Side-chain substitutions in a nanobody against ribosomal protein bS6

The starting design was a 121-residue nanobody modelled against the strands and neighbouring loops of small ribosomal subunit protein bS6 from Eubacteriales. Every structure and binding effect described here was a computational prediction, not a measurement.

Target sequence: MAKMVNYESIFVVNPQLEDEKIKEIIEKMKSLVESNAQLEKIEEWGKKKLAYEIAKQKEGYYVLMQFTAEPNFPAELERVYKITEGVIRYLIVKRDEKE

Starting nanobody: ELQLVESGGGLVQAGGSLTVSCAASGSISRILDMGWSRQAPGKERELVAEITADGDTDYADTVKGRFTISRDNAKNTLYLQMNSLKPEDTAMYYCAALRLNSGRFELKDYWGQGTQVTVSG

Backbone model:
């Protein structure tokens, strides 16, 4: 039996897009997770200007999702992130109980 | 806490090659970006190379074509392969990581102690 696993993903949307387009991208990702997994939390952290040297001071619109899914779903989410114009960075990790 | 430890620095002749490594330990989940910065004596720290969690890379113009950043996720280790080294590449090389602190909705950078690279003519 496939186990359900807790995941966390952050994705970063190009902040130069119009707010309506940013919201469309967020709804696309939210709906994908809702259709394939158990979405537990979605939080828009909003526009962040990275002031640290490693990030080249790039801005991004940051969104966090926490969800429970079968282990094959993260690969599909990654695929969709990669092909969605406007998603400039993302991370998907297994979520331990402590965080 | 996330801890970063660099190694592999040393003395190398101009035209030579060197690989520096950065081992990540502790709170290694939720790292969004990693990278290498360097600081030469009397100069400000400069970003050399960056790799995102999804594998995209970016480089400073001064090192493009000569340096390659890579990551081994199984070993939680970041690498910088440096080829065609020049005396101007002499610097302390620092590993850095941008980590998500999901409990506080914060992004935080973490830095290693650095490894010295010295290129002699």
């Amino acid at each position: 039996m496939a186990k359900m696993v807790n995941y966390e993903s952050i994705f970063v949307v190009n902040p130069q897009l119009e707010d309506e387009k940013i919201k469309e991208i967020i709804e696309k990702m939210k709906s994908l997770v809702e259709s394939n997994a158990q979405l537990e939390k979605i939080e828009e952290w909003g526009k962040k200007k990275l002031a640290y040297e490693i990030a080249k001071q790039k801005e991004g619109y940051y969104v966090l999702m926490q969800f429970t899914a079968e282990p094959n779903f993260p690969a599909e989410l990654e695929r969709v992130y990669k092909i969605t114009e406007g998603v400039i960075r993302y991370l998907i990790v297994k979520r331990d109980e402590k965080e | 806490e996330l801890q970063l430890v660099e190694s592999g620095g040393g003395l190398v002749q101009a035209g030579g090659s060197l690989t520096v490594s950065c081992a990540a330990s502790g709170s290694i989940s939720r790292i969004l970006d990693m990278g290498w910065s360097r600081q030469a004596p009397g100069k400000e720290r400069e970003l050399v190379a960056e790799i995102t969690a999804d594998g995209d890379t970016d480089y400073a113009d001064t090192v493009k074509g000569r340096f390659t950043i890579s990551r081994d996720n199984a070993k939680n280790t970041l690498y910088l392969q440096m080829n065609s080294l020049k005396p101007e590449d002499t610097a302390m090389y620092y590993c850095a990581a941008l980590r998500l602190n999901s409990g506080r909705f914060e992004l935080k950078d973490y830095w290693g102690q650095g490894t010295q690279v010295t290129v002699s003519g």

Residues are numbered sequentially along each chain, not by an antibody scheme, and belong to the nanobody unless marked as the target's. CDR1 and CDR2 supplied salt bridges: Arg30 to target Glu8 and Glu99, Asp33 and Glu50 to target Arg89, and Asp58 to target Lys56. In CDR3, Leu98 lay against target Leu50, Leu100 against target Ile10 and Trp45, Phe105 against target Glu43 and Trp45, and Leu107 against target Tyr62. Framework residues Leu47 and Trp111 covered the loop around target Ile54. Each mutant was built from, and compared with, the best design so far, called the baseline.

Predicted binding strength for the Thr52→Leu mutant seemed level with the starting design. Both side chains rested on target Arg89, so the larger one found no new partner, and threonine was kept.

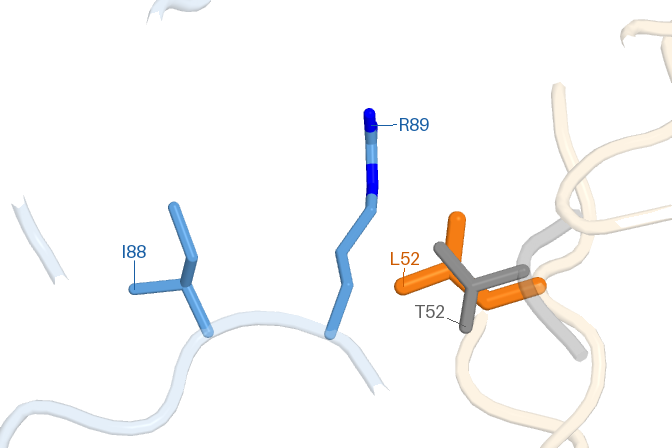
Thr52→Leu beside target Ile88 and Arg89, with the old side chain in gray, the new one in orange and target residues in blue. These views use one predicted model apiece and draw its polar contacts as dashes; only those that persist from model to model count as bonds in the text.

The computed effect of Ala53→Ser with Asp109→Ala was neutral for binding. Ser53 made a hydrogen bond to the backbone of target Tyr90, while Ala109 gave up the contact with target Tyr52. Gain and loss may have cancelled, or both may have been small. Neither substitution was kept.

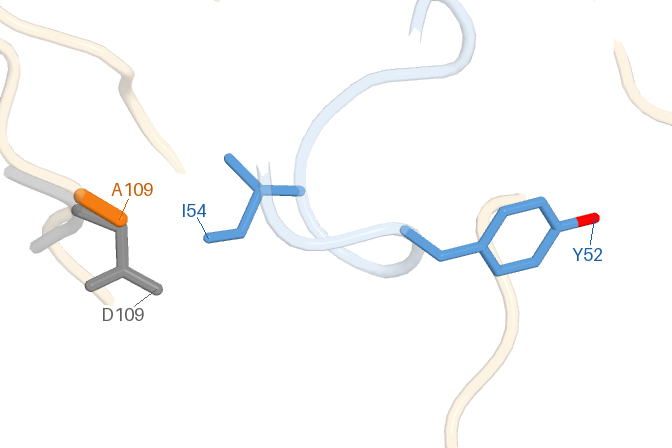
Asp109→Ala with target Tyr52 and Ile54.

The thing to know about Leu32→Lys with Leu107→Phe is that it weakened the predicted interaction. Leu32 had grazed target Ile10, Tyr62, Tyr90 and Leu91, and Leu107 had met target Tyr62. The mutant could not be placed reliably on the target, so a misplaced charge or a crowded ring was only a conjecture. Both leucines stayed.

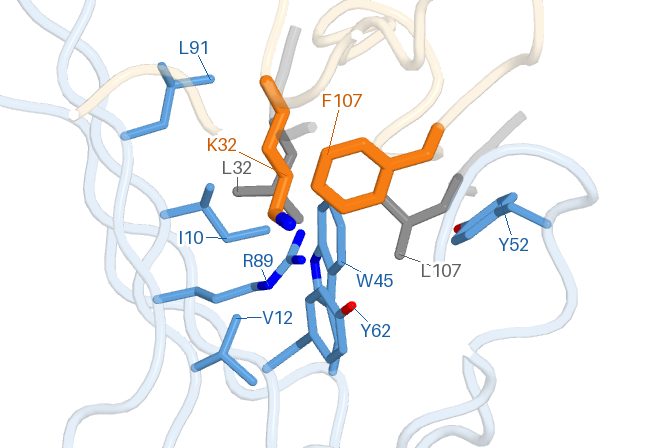
Leu32→Lys and Leu107→Phe with target residues including Ile10, Tyr62 and Leu91.

Modelled binding for Phe105→Arg appeared stronger than for the baseline. Arginine still lay against target Trp45 and added a hydrogen bond to the backbone of target Glu44, although Leu98 and Leu107 lost contacts. A long, positively charged side chain probably suited this spot, where an aromatic ring adjoins acidic residues. This mutant became the baseline.

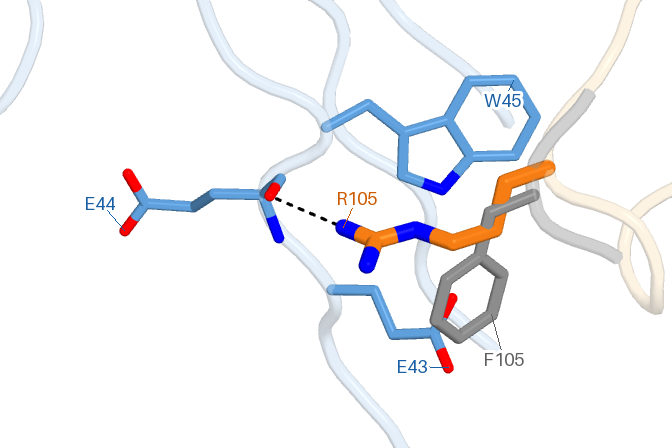
Phe105→Arg with target Glu43, Glu44 and Trp45.

For Asp54→Gly with Gly103→Arg, the predicted effect on binding was favorable. Asp54 had pressed against target Tyr90, whereas glycine only brushed target Lys82 and Tyr90. Position 103 had no lasting contact in either form, and elsewhere Leu107 regained target Tyr62. The contacts did not show which substitution helped, and both were carried forward.

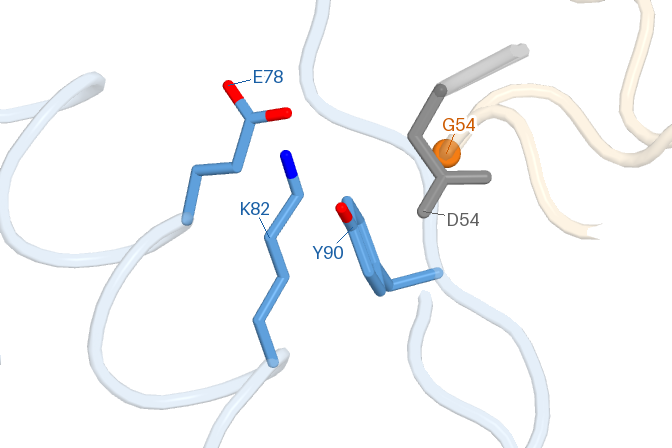
Asp54→Gly with target Glu78, Lys82 and Tyr90.

Tyr59→Glu with Leu107→Met left the computed interaction much as it was. Position 59 engaged the target neither before nor after, and methionine took over the contact with target Tyr62, suggesting that another flexible hydrophobic side chain could serve there. The baseline was unchanged.

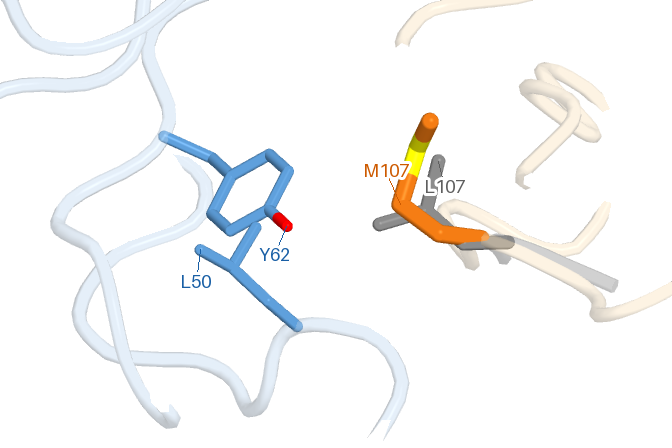
Leu107→Met with target Leu50 and Tyr62.

Predicted binding strength for Arg30→Ser with Leu32→Glu seemed lower than for the baseline. Serine lost the salt bridge to target Glu8 and scarcely reached target Val93. Position 32 moved from target Arg89 to target Leu91 and Val93, bringing a carboxylate against nonpolar side chains. Either change could have been costly, and both were dropped.

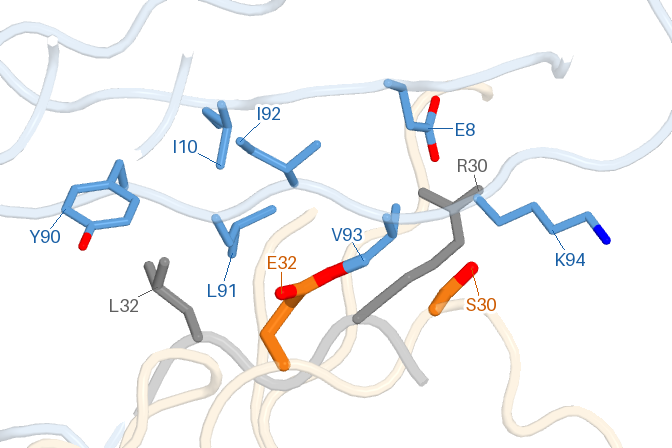
Arg30→Ser and Leu32→Glu with target residues including Glu8, Leu91 and Val93.

The modelled effect of Asn101→Gln with Arg105→Thr was unfavorable for binding. Position 101 lost only a glancing contact with target Trp45. Thr105 still met that ring but lacked the hydrogen bond to target Glu44, while Leu100 left target Ile10 and Ser102 lost its hydrogen bond to target Glu8. The pair may have unsettled CDR3 more widely, and it was set aside.

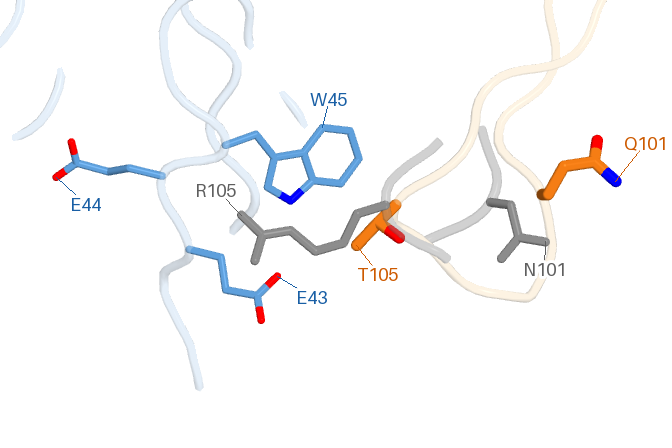
Asn101→Gln and Arg105→Thr with target Glu43, Glu44 and Trp45.

The main point about Arg30→Ile with Asp33→Trp is that it weakened the computed interaction. Isoleucine kept the contact with target Val93, and tryptophan spread across target Leu50, Ile54, Ala55 and Arg89, but the salt bridges they replaced, to target Glu8 and Arg89, were gone. Lys64 also came near the like charge of target Lys56. Extra packing apparently could not pay for these changes, and the baseline stood.

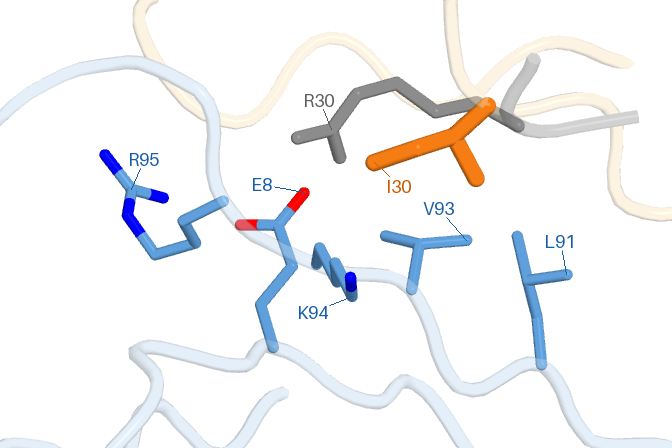
Arg30→Ile with target residues including Glu8 and Val93.

Expected binding for Arg30→Asn with Gly54→Trp fell below the baseline. Tryptophan settled against target Lys82 and Tyr90, while asparagine only skimmed target Leu91 and Val93. The missing bridge to target Glu8 was a plausible cause, since the other Arg30 replacements shared it, but none had been made alone. The pair was discarded.

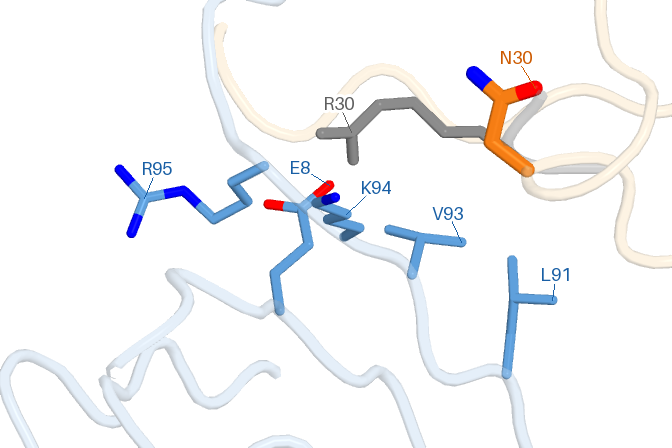
Arg30→Asn with target residues including Glu8, Leu91 and Val93.

For Gly54→Val with Leu98→Trp, the predicted effect on binding was neutral. Valine made firmer contact with target Tyr90, and position 98 exchanged target Ile54 for target Tyr52. Ala96 also lost target Ile54, so the added bulk seemed mainly to redistribute the packing. Neither substitution was retained.

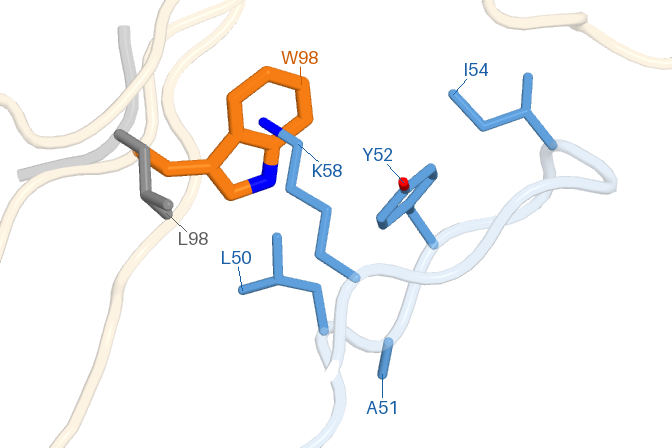
Leu98→Trp with target residues including Leu50, Tyr52 and Ile54.

Leu100→Val with Glu106→Leu strengthened the modelled interaction. Valine held on to target Ile10 and Trp45 but released target Leu91, and position 106 remained at the edge of target Trp45. Leu32 gained target Tyr62, Ala96 shifted from target Ile54 to target Tyr52, and Arg105 lost its hydrogen bond to target Glu44. A smaller side chain may have seated the loop better, or removing a negative charge near an acidic patch may have helped. Both substitutions entered the baseline.

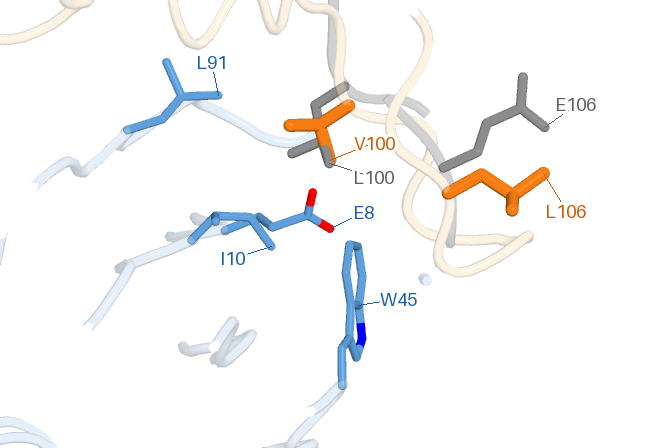
Leu100→Val and Glu106→Leu with target Glu8, Ile10, Trp45 and Leu91.

Computed binding strength for Arg103→His seemed level with the baseline. Arg103 had by now come to rest on target Glu99, and histidine made no stable contact, which suggested that this interaction contributed little. Arginine stayed.

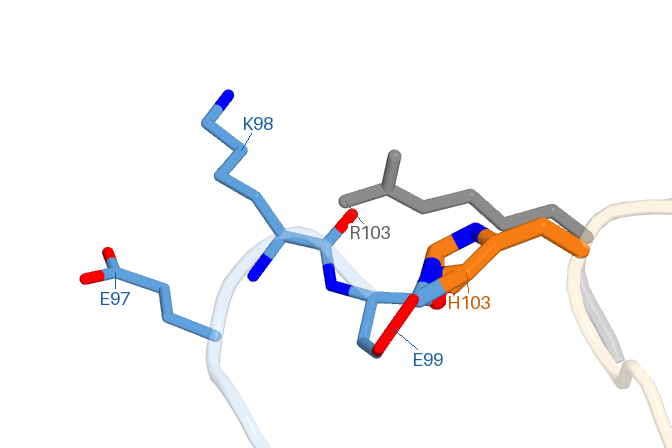
Arg103→His with target Glu97, Lys98 and Glu99.

The expected effect of Arg103→His with Asp109→Trp was neutral for binding. Histidine again lost target Glu99. Tryptophan lay against target Tyr52, which aspartate had only grazed, but Ala96 lost that same ring and Leu32 lost target Tyr62. The aromatic contact brought no evident net gain, and the pair was not adopted.

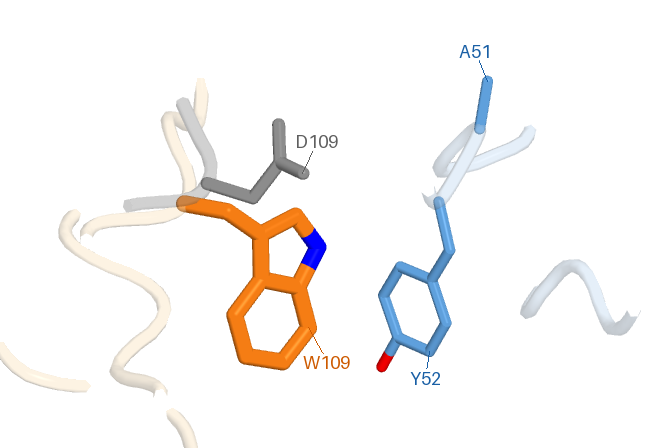
Asp109→Trp with target Ala51 and Tyr52.

The thing to know about Glu50→Gln with Leu98→Trp is that it left the predicted interaction about the same. Glutamine gave up salt bridges to target Lys58 and Arg89, while position 98 moved from target Leu50 to target Tyr52. Unless tryptophan compensated, those bridges were worth little, as can happen when pairing charges barely repays the cost of stripping their water. The baseline was retained.

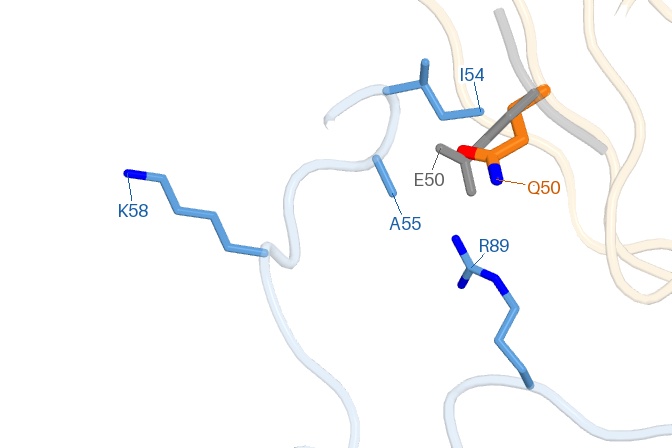
Glu50→Gln with target residues including Lys58 and Arg89.

Predicted binding for the reversion Gly54→Asp seemed weaker than for the baseline. Glycine had made light contact with target Glu78, Lys82 and Tyr90. Aspartate both packed against and hydrogen-bonded to that tyrosine, while Arg103 lost target Glu99. Since valine had been tolerated in a double mutant, charge was a likelier fault than size, perhaps through partial burial or repulsion from target Glu78. This single substitution showed that glycine was preferred to aspartate in its own right, and it stayed.

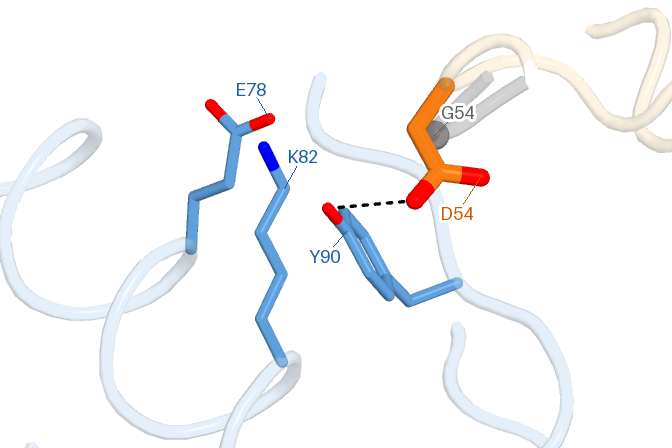
Gly54→Asp with target Glu78, Lys82 and Tyr90.

For Arg103→Ser with Leu107→Gln, the computed effect on binding was strongly unfavorable. The respective contacts with target Glu99 and Tyr62 disappeared, as did the hydrogen bond from Ser102 to target Glu8. Because histidine at 103 and methionine at 107 had been tolerated, the loss of hydrophobic character at 107 was the likelier cause, though it was not isolated. Neither change was kept.

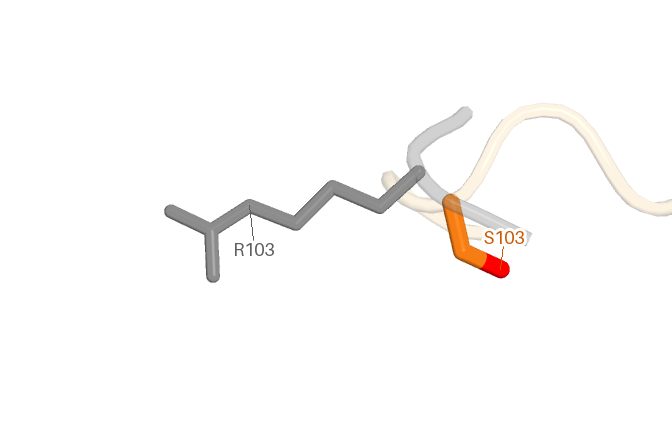
Arg103→Ser, with the old nanobody laid onto the new pose and no target residue near enough to be drawn.

Asp33→Phe with Ala53→Leu greatly weakened the modelled interaction. Phenylalanine touched target Ile54, Ala55 and Arg89 but could not replace the salt bridge to that arginine. Leucine pressed on target Leu91, which alanine had hardly reached. As with tryptophan at 33, the target's charge may have been covered while losing a partner, though crowding at 53 could also have contributed. The mutant was rejected.

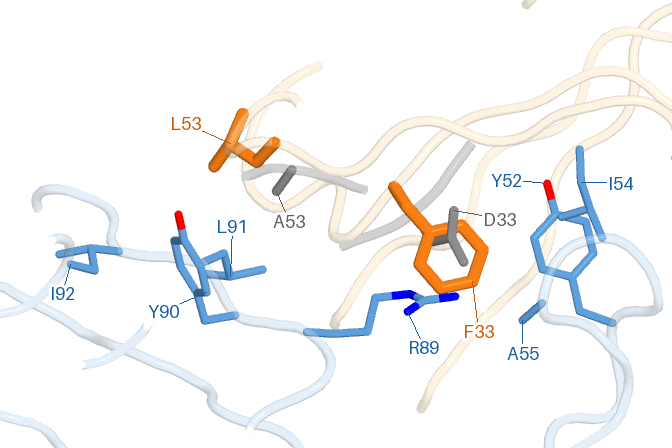
Asp33→Phe and Ala53→Leu with target residues including Ile54, Arg89 and Leu91.

Predicted binding strength for Asp109→Met seemed level with the baseline. Methionine lay against target Ala51 and Ile54, where aspartate had brushed target Ala51 and Tyr52. Like the alanine and tryptophan mutants, this suggested a permissive position, and aspartate remained.

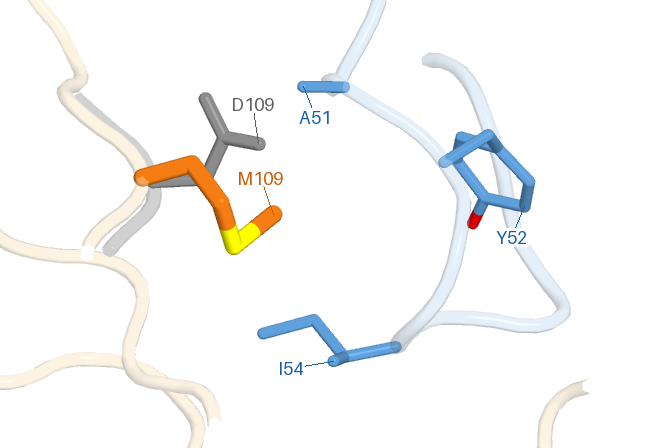
Asp109→Met with target Ala51, Tyr52 and Ile54.

The best design overall carried Asp54→Gly, Leu100→Val, Gly103→Arg, Phe105→Arg and Glu106→Leu. It was predicted to bind far better than the starting design, with moderate confidence in its modelled interface.

Final nanobody: ELQLVESGGGLVQAGGSLTVSCAASGSISRILDMGWSRQAPGKERELVAEITAGGDTDYADTVKGRFTISRDNAKNTLYLQMNSLKPEDTAMYYCAALRVNSRRRLLKDYWGQGTQVTVSG

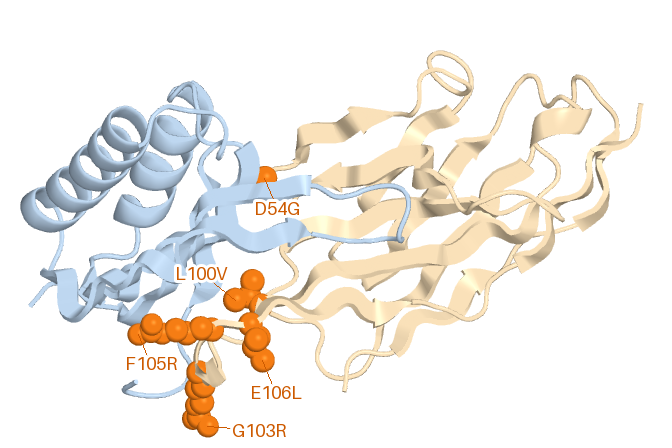
The whole final complex, with the target in pale blue, the nanobody in pale orange and side chains that differ from the start as orange spheres.

Against this target, the predictions favored aliphatic packing flanked by complementary charges. Leu32 covered target Tyr62, Arg89, Tyr90 and Leu91, Val100 met target Ile10 and Trp45, and leucine or methionine at 107 met target Tyr62. Among the charges, Arg105 had the most direct support, and in the final model it lay on target Trp45 and bridged to target Glu43. Double mutants also pointed to a positive side chain at 30 for target Glu8 and a negative one at 33 for target Arg89. Glycine suited position 54, whereas Val100 and Leu106 were supported only as a pair.

The predictions offered no reward for extra bulk at 52, 98 or 109. They argued against aspartate at 54 and, less directly, against charge at 32, aromatic rings at 33, glutamine at 107, and giving up the salt bridges at 30 and 33 for more nonpolar contact.